Q: What is the target, and where is the site?

A: It is an MmcQ-like protein from Porphyromonas, possibly one domain of it. The site combines several loops with neighbouring strands, mixing hydrophobic and charged side chains.

Q: The target sequence is: MTDIIQVREFCLSLPEATESFPFDDQTLVFKVMGKIFAIIPLDEEKESVALKSTEEVARKIRERYDSNVIPAPHLNKKYWSRIRLQREIPSALVEQLIKHSYCCVVKKLPKYLIKEYPQLLSVDDEAFDF

The starting antibody Fv is: VH: EVQLVQSGAEVKKPGASVKVSCKASGYTFTDYFQYWVRQAPGQGLEWIGEIIEGIDEINFNEKFKSRATLTVDTSTSTAYLELSSLRSEDTAVYYCARLFSDTYWGQGTLVTVSS VL: DIQMTQSPSSLSASVGDRVTITCKASQNVEKYLAWFQQKPGKAPKGLIRSAKTLESGVPSRFSGSGSGTDFTLTISSLQPEDFATYYCQQLYDSELTFGQGTKVEIK

In silico complex, binder last:
Amino acid sequence: MTDIIQVREFCLSLPEATESFPFDDQTLVFKVMGKIFAIIPLDEEKESVALKSTEEVARKIRERYDSNVIPAPHLNKKYWSRIRLQREIPSALVEQLIKHSYCCVVKKLPKYLIKEYPQLLSVDDEAFDF
Amino acid sequence: EVQLVQSGAEVKKPGASVKVSCKASGYTFTDYFQYWVRQAPGQGLEWIGEIIEGIDEINFNEKFKSRATLTVDTSTSTAYLELSSLRSEDTAVYYCARLFSDTYWGQGTLVTVSS
Amino acid sequence: DIQMTQSPSSLSASVGDRVTITCKASQNVEKYLAWFQQKPGKAPKGLIRSAKTLESGVPSRFSGSGSGTDFTLTISSLQPEDFATYYCQQLYDSELTFGQGTKVEIK
């Protein structure tokens, strides 16, 4: 994924994903069952996406890609990273990080929602090769 | 019309707790951060914390983290700040606000802590 | 946390004057800076978000500039209703912080 249009399309391809502009008209937000898993700021010169991860994944991707992956603004910097979309970060890794963020959010949903929407568990949260 | 209406003034003794309510109307409550600020007499603004249901995050000014509780009731679109172990320096006007996009503020709630 | 320092702490000005207030962050806050106006006995009012974006209904004589660590609020032609205290706030960190305020008084 090399631009925010591709990121948006992939986010929306995930089960029950929705998009909206809850904060302002320049901040595109993706939710699953009312919980945010991705944020795209539309008013930035360098395109990026903010994603949730485990603390371990956040630490490792920031070490490996220290100019492209930094703590997200405003949000809990332990779990939320901003990923700059540039050629040195692999497109397959960005896709994997989006799926990971979605899965991190789904894990914390009430169990009755998982029972009603079992497709929420169909997204693979593959281990990262650092 | 966006409105934030806060509960009335409170007088408390040191060591007590206070719970301030902030009822929101005119917007989708769960889409915005609920934000709390206080202002002691003659002093500047001091951020207390914020909560948003859509992220499951509560962020605090470290100064208040051990004594403050932020909650929301989405069925009534009401945010609550509870501050425990009150001291005289907690005497202030407490404001709720809706953060991001255009900002909206409650009218303020005076909390007076005196022995 | 991120320290926000405003300059000056107070100023005196006349109606029609150009007023400039600065806000300096102890570290890079990018564009995540807001400006607020507060009159005595009133709740604060939002003026500027994201360093430069005017909130709805704010007169065009207000403008914001800067990014990173150095920010400026400018009132191009001061009006009688603009005598107030102005605050900046960074929203880059999860622990938000205000500047100490700048009081704009009648000369």

How are mutations named and judged?

A: Binder residues carry H: for heavy or L: for light, numbered sequentially along each chain; unprefixed residues belong to the target. Structures and outcomes all come from computational prediction, with no assay behind them. Each design is compared with its parent, the best so far.

Q: What does H:I55Y + H:S101A do? In CDR-H2, H:I55 packs against I36 and L75; in CDR-H3, H:S101 makes a backbone hydrogen bond with F23 and touches D24.

A: It is expected to hurt. The tyrosine reaches W80 and the N76 backbone but leaves I36, and the alanine loses the F23 bond. Neighbouring contacts with K35 also go, so the larger ring may displace CDR-H2.

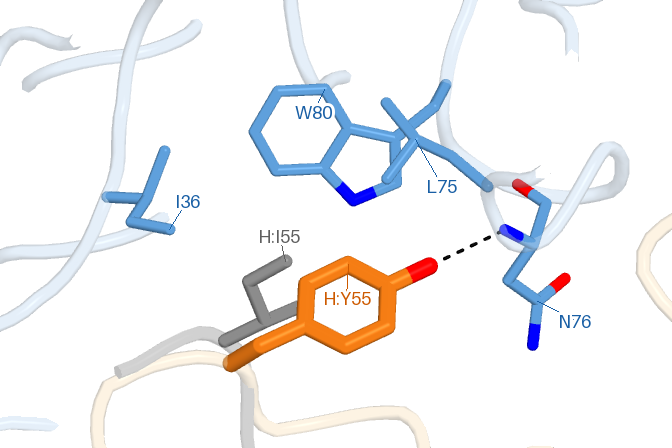
H:I55Y near I36, L75, N76 and W80, with the old side chain gray, the new one orange and target residues blue. In every panel, a dashed line is a polar contact in that particular model; a bond that most other predictions lack is treated as absent in the text.

Q: What about H:S101T + L:D93Y? The serine lies against F23 and D24, while L:D93 in CDR-L3 only grazes H74 and K77.

A: This is expected to hurt badly. The complex cannot be modelled with confidence, so there are no reliable contacts to explain why.

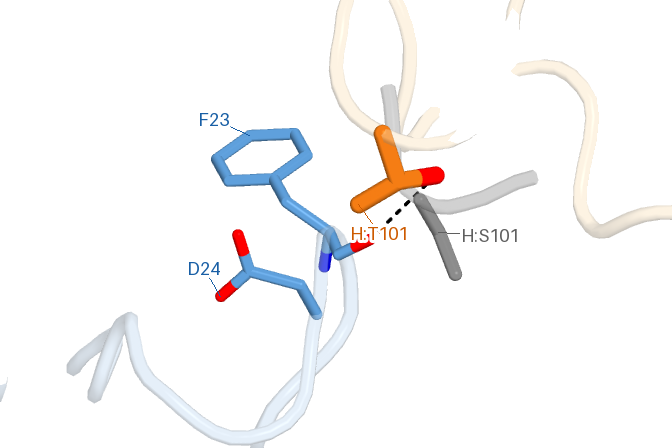
H:S101T beside F23 and D24.

Q: And H:G54S + H:F100P? The glycine shares a backbone hydrogen bond with I36, and the CDR-H3 phenylalanine rests on F23 and H74.

A: The pair is expected to help and becomes the parent. Serine keeps the bond and adds packing on I36, while proline retains only F23. Both restrict backbone motion, which may steady the loops, though their contributions cannot be separated.

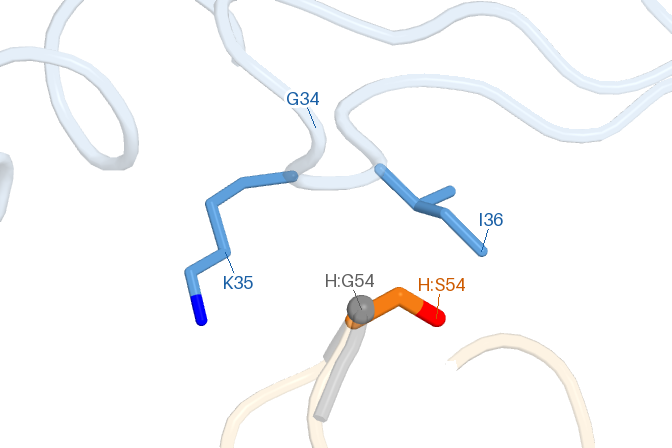
H:G54S beside G34, K35 and I36.

Q: How does H:E50I + L:Y92D fare? H:E50 hydrogen-bonds to H74 and packs against it; L:Y92 covers P73 and bonds to the H74 backbone.

A: It is expected to hurt considerably. Isoleucine makes no lasting contact, and aspartate offers only a backbone bond to K77. Both chains lose a hold on H74, the probable cause.

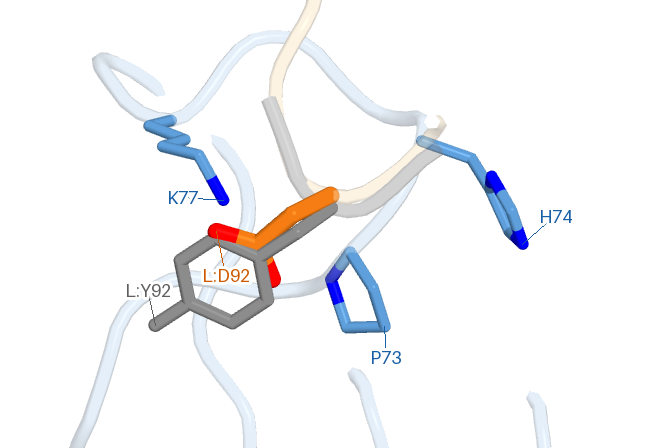
L:Y92D near P73, H74 and K77.

Q: Take L:E30Y + L:S94W. In CDR-L1, L:E30 forms a salt bridge with R82, while L:S94 just brushes H74 and L75.

A: These are expected to hurt a great deal. Neither ring finds real packing, the salt bridge disappears, and H:E50 lets go of H74. Bulk seems a poor substitute for those polar pairings.

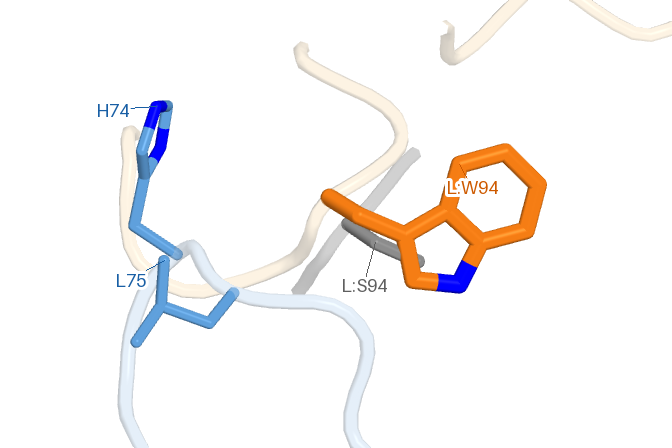
L:S94W near H74 and L75.

Q: What happens with H:P100I + L:Y32D? The proline sits on F23, and the tyrosine packs on P73 and hydrogen-bonds to E44.

A: The design is expected to hurt sharply. Both replacements scarcely reach the target, and the H:E50 bond to H74 is lost. Aspartate probably lacks the broad face that suits P73, and its charge may disfavor E44.

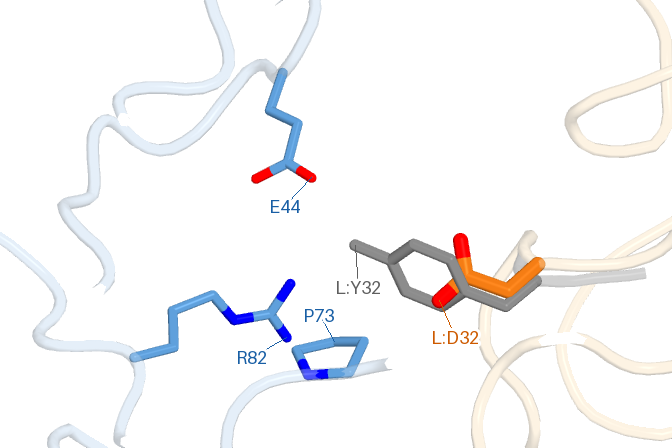
L:Y32D near E44, P73 and R82.

Q: And H:D31I + L:D93Y? In CDR-H1, H:D31 touches P22 and pairs with K31; L:D93 remains at the fringe of H74 and K77.

A: Together they are expected to hurt substantially. Isoleucine keeps P22 but cannot form the salt bridge, and tyrosine settles against K77. Removing two acids near lysines may be costly, though L:D93Y, present in another large loss, could itself be responsible.

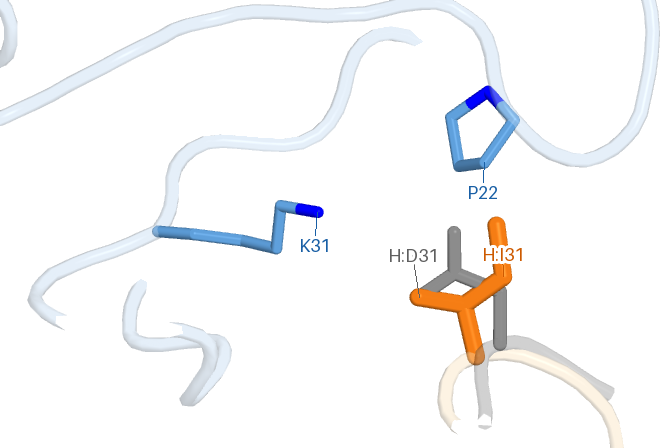
H:D31I beside P22 and K31.

Q: What of H:S54E + L:L96H? The serine bonds and packs with I36, while the CDR-L3 leucine now hardly meets H74.

A: This is expected to hurt heavily. Glutamate preserves the I36 contacts and the new histidine packs on H74, but H:E50 loses that residue. The added ring may disturb the existing pairing.

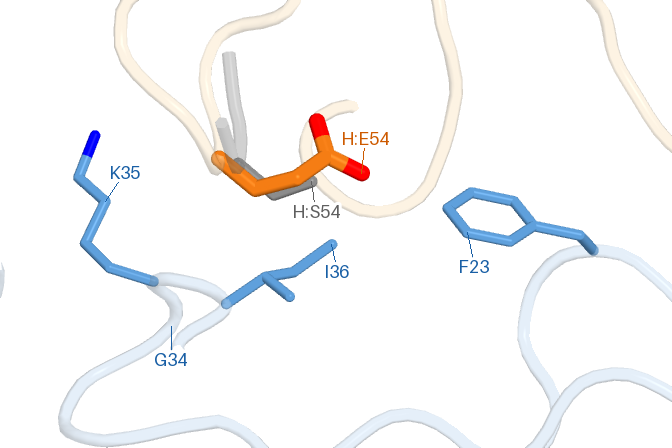
H:S54E near F23, G34, K35 and I36.

Q: Consider H:Y32H + H:I55A. The CDR-H1 tyrosine packs on F23 and bonds to the P22 and F23 backbone; the isoleucine touches I36, L75 and W80.

A: The combination is expected to help, and it is the new parent. Both new residues make only faint contact, yet H:F33 regains F23, and L:L91 and L:L96 pack on H74. Smaller side chains may let their neighbours seat better, consistent with the earlier result for H:I55Y.

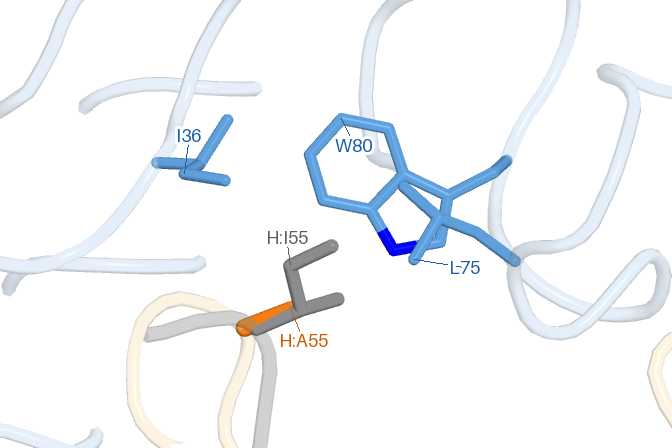
H:I55A near I36, L75 and W80.

Q: How about H:E53D + L:L91S? H:E53 holds K35 by a salt bridge and a backbone bond; L:L91 packs on H74 and bonds to it through its backbone.

A: They are expected to hurt. Aspartate keeps both links to K35, but serine nearly loses H74, and H:E50 and L:L96 stop packing there. Looser enclosure of H74 or the shorter acid could be the cause.

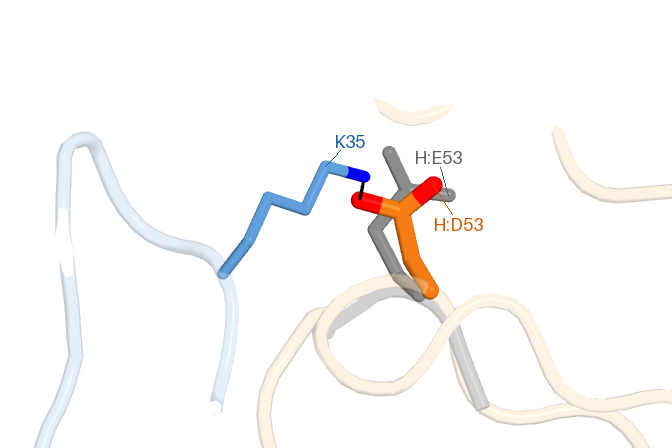
H:E53D beside K35.

Q: What does H:P100G + L:D93N + L:S94D + L:L96H give? The proline touches F23 and the leucine H74, while the other two skim the loop around H74.

A: The set is expected to hurt. L:D94 gains N76 and K77, and L:H96 packs on H74, but glycine almost leaves F23 and L:Y92 loses K77. A more flexible CDR-H3 may outweigh the gains.

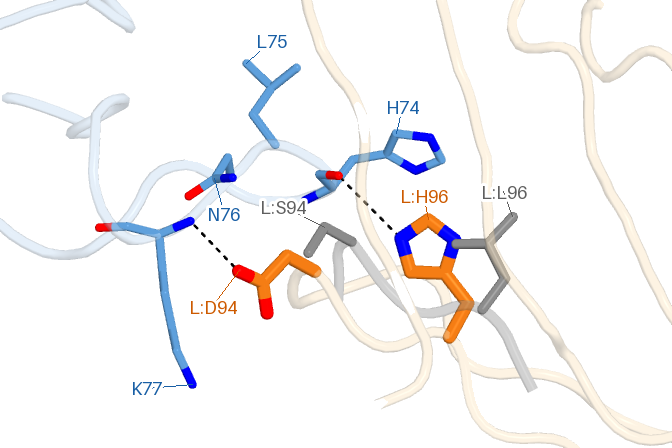
L:S94D and L:L96H near H74, L75, N76 and K77.

Q: And H:E50Y + H:E57Y + H:N59Q + H:P100L? H:E50 bonds to H74; H:E57 packs on L75 and N76 and bonds to W80 and the N76 backbone. H:N59 grazes H74, and H:P100 rests on F23.

A: These are expected to hurt severely. H:Y50 bonds to the H74 backbone, H:Y57 keeps the packing without the hydrogen bonds, glutamine makes no stable contact, and leucine shifts to H74. Losing the glutamates' polar fit is one plausible explanation.

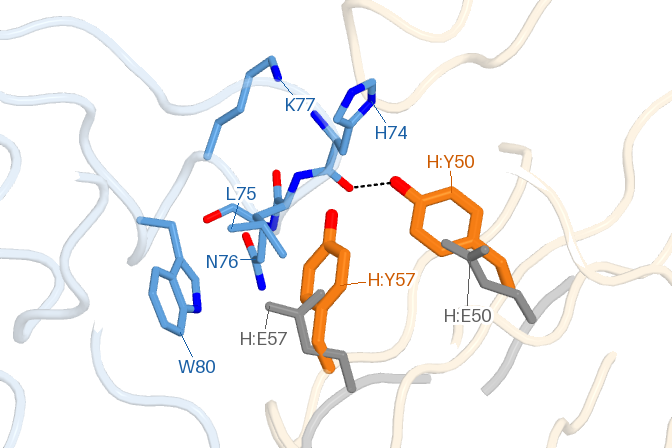
H:E57Y and H:E50Y near H74, L75, N76, K77 and W80.

Q: What about H:F33T + H:I52K? The CDR-H1 phenylalanine spans F23 and H74, while the isoleucine only brushes H74 and L75.

A: This design is expected to hurt. Lysine reaches L75 and the H74 backbone, but threonine loses contact and H:E50 releases H74. Threonine is probably too small to bridge the two target rings.

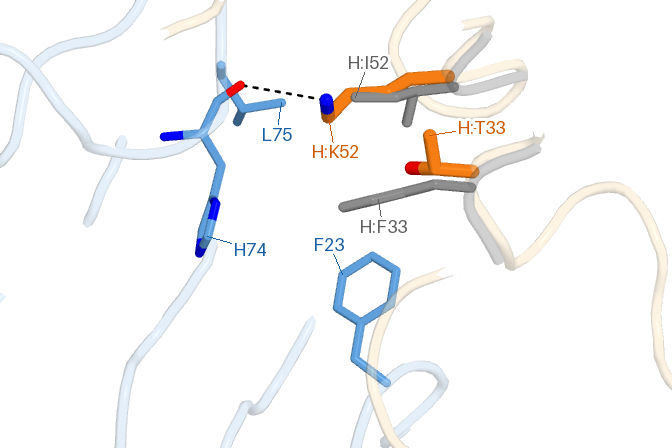
H:I52K and H:F33T near F23, H74 and L75.

Q: How does H:Q34I + H:L99S + H:S101G + L:L91S turn out? The first two have no persistent target contact, H:S101 bonds to the F23 backbone, and L:L91 bonds and packs with H74.

A: It is expected to help, so all four carry forward. H:I34 and H:S99 stay off the target, and H:G101 and L:S91 touch it only lightly. However, H:F33 and H:I52 gain L75, and H:H32 bonds to the P22 backbone, suggesting an indirect reshaping of the loops. L:L91S also appears in a design that loses ground, so context seems to matter.

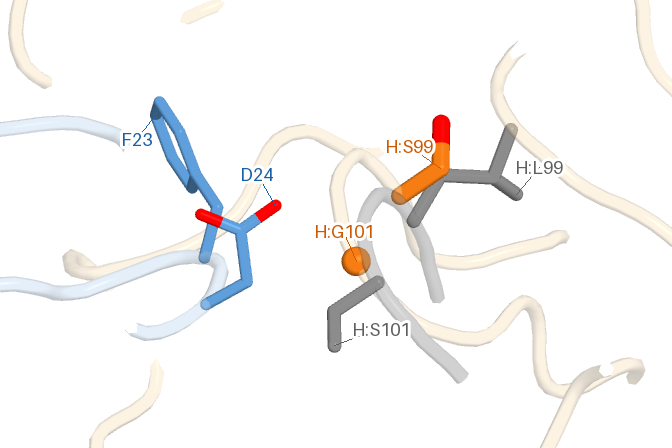
H:S101G and H:L99S near F23 and D24.

Q: And H:F33V + H:N59D? The phenylalanine now packs on F23, H74 and L75, while the asparagine is at the edge of N76.

A: The pair is expected to hurt greatly. Neither replacement keeps a steady contact, and H:E50 stops packing on H74. As with threonine, a short side chain probably leaves the ring's space unfilled.

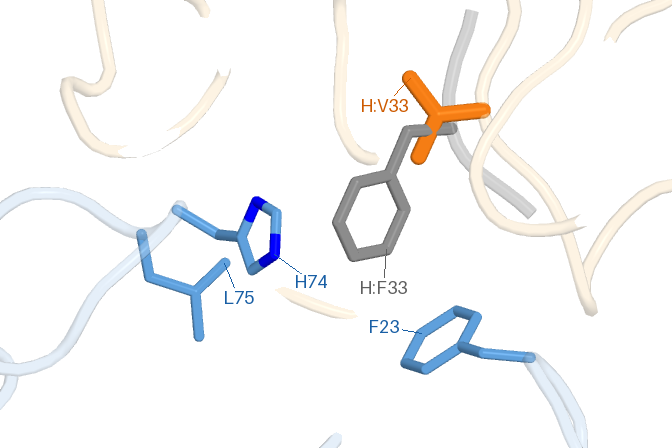
H:F33V near F23, H74 and L75.

Q: Which design is best overall?

A: The one carrying H:Y32H + H:Q34I + H:G54S + H:I55A + H:L99S + H:F100P + H:S101G + L:L91S. Its interface is confidently modelled, and its predicted binding is far better than the start's.

Its sequence is: VH: EVQLVQSGAEVKKPGASVKVSCKASGYTFTDHFIYWVRQAPGQGLEWIGEIIESADEINFNEKFKSRATLTVDTSTSTAYLELSSLRSEDTAVYYCARSPGDTYWGQGTLVTVSS VL: DIQMTQSPSSLSASVGDRVTITCKASQNVEKYLAWFQQKPGKAPKGLIRSAKTLESGVPSRFSGSGSGTDFTLTISSLQPEDFATYYCQQSYDSELTFGQGTKVEIK

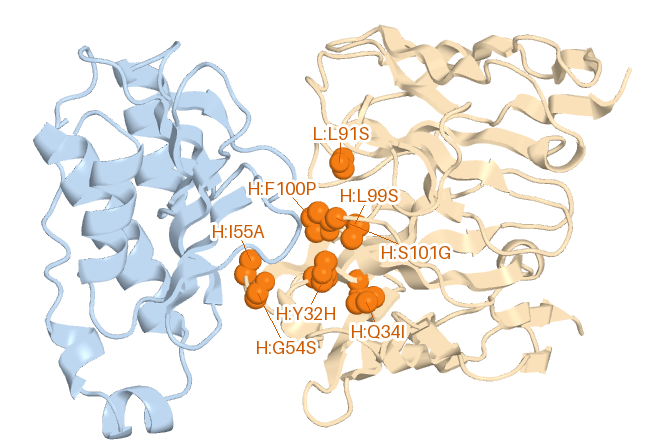
The whole final complex, with the target pale blue, the binder pale orange and side chains that differ from the start as orange spheres.

Q: What does this target want from a binder?

A: The predictions favor a close fit around F23 and the P73 to L75 loop: an aromatic ring at H:33, glutamate at H:50 bonding to H74, and tyrosines at L:32 and L:92 against P73. Proline at H:100 suits F23, serine at H:54 suits I36, and glutamate at H:57 bonds to N76 and W80.

Around that core, they favor complementary charges: H:D31 with K31, H:E53 and H:D56 with K35, L:E30 with R82, L:K31 with D43, and L:R49 with D24. Small residues at H:55 and H:101 appear in the best design, although alanine at H:101 appears in a weaker one.

They disfavor shrinking H:F33, breaking the H:E50 bond to H74, trading the K31 or R82 salt bridges for hydrophobic residues, and adding rings at L:93, L:94 or L:96. Because the mutations all come in groups, these preferences are inferences, not isolated effects.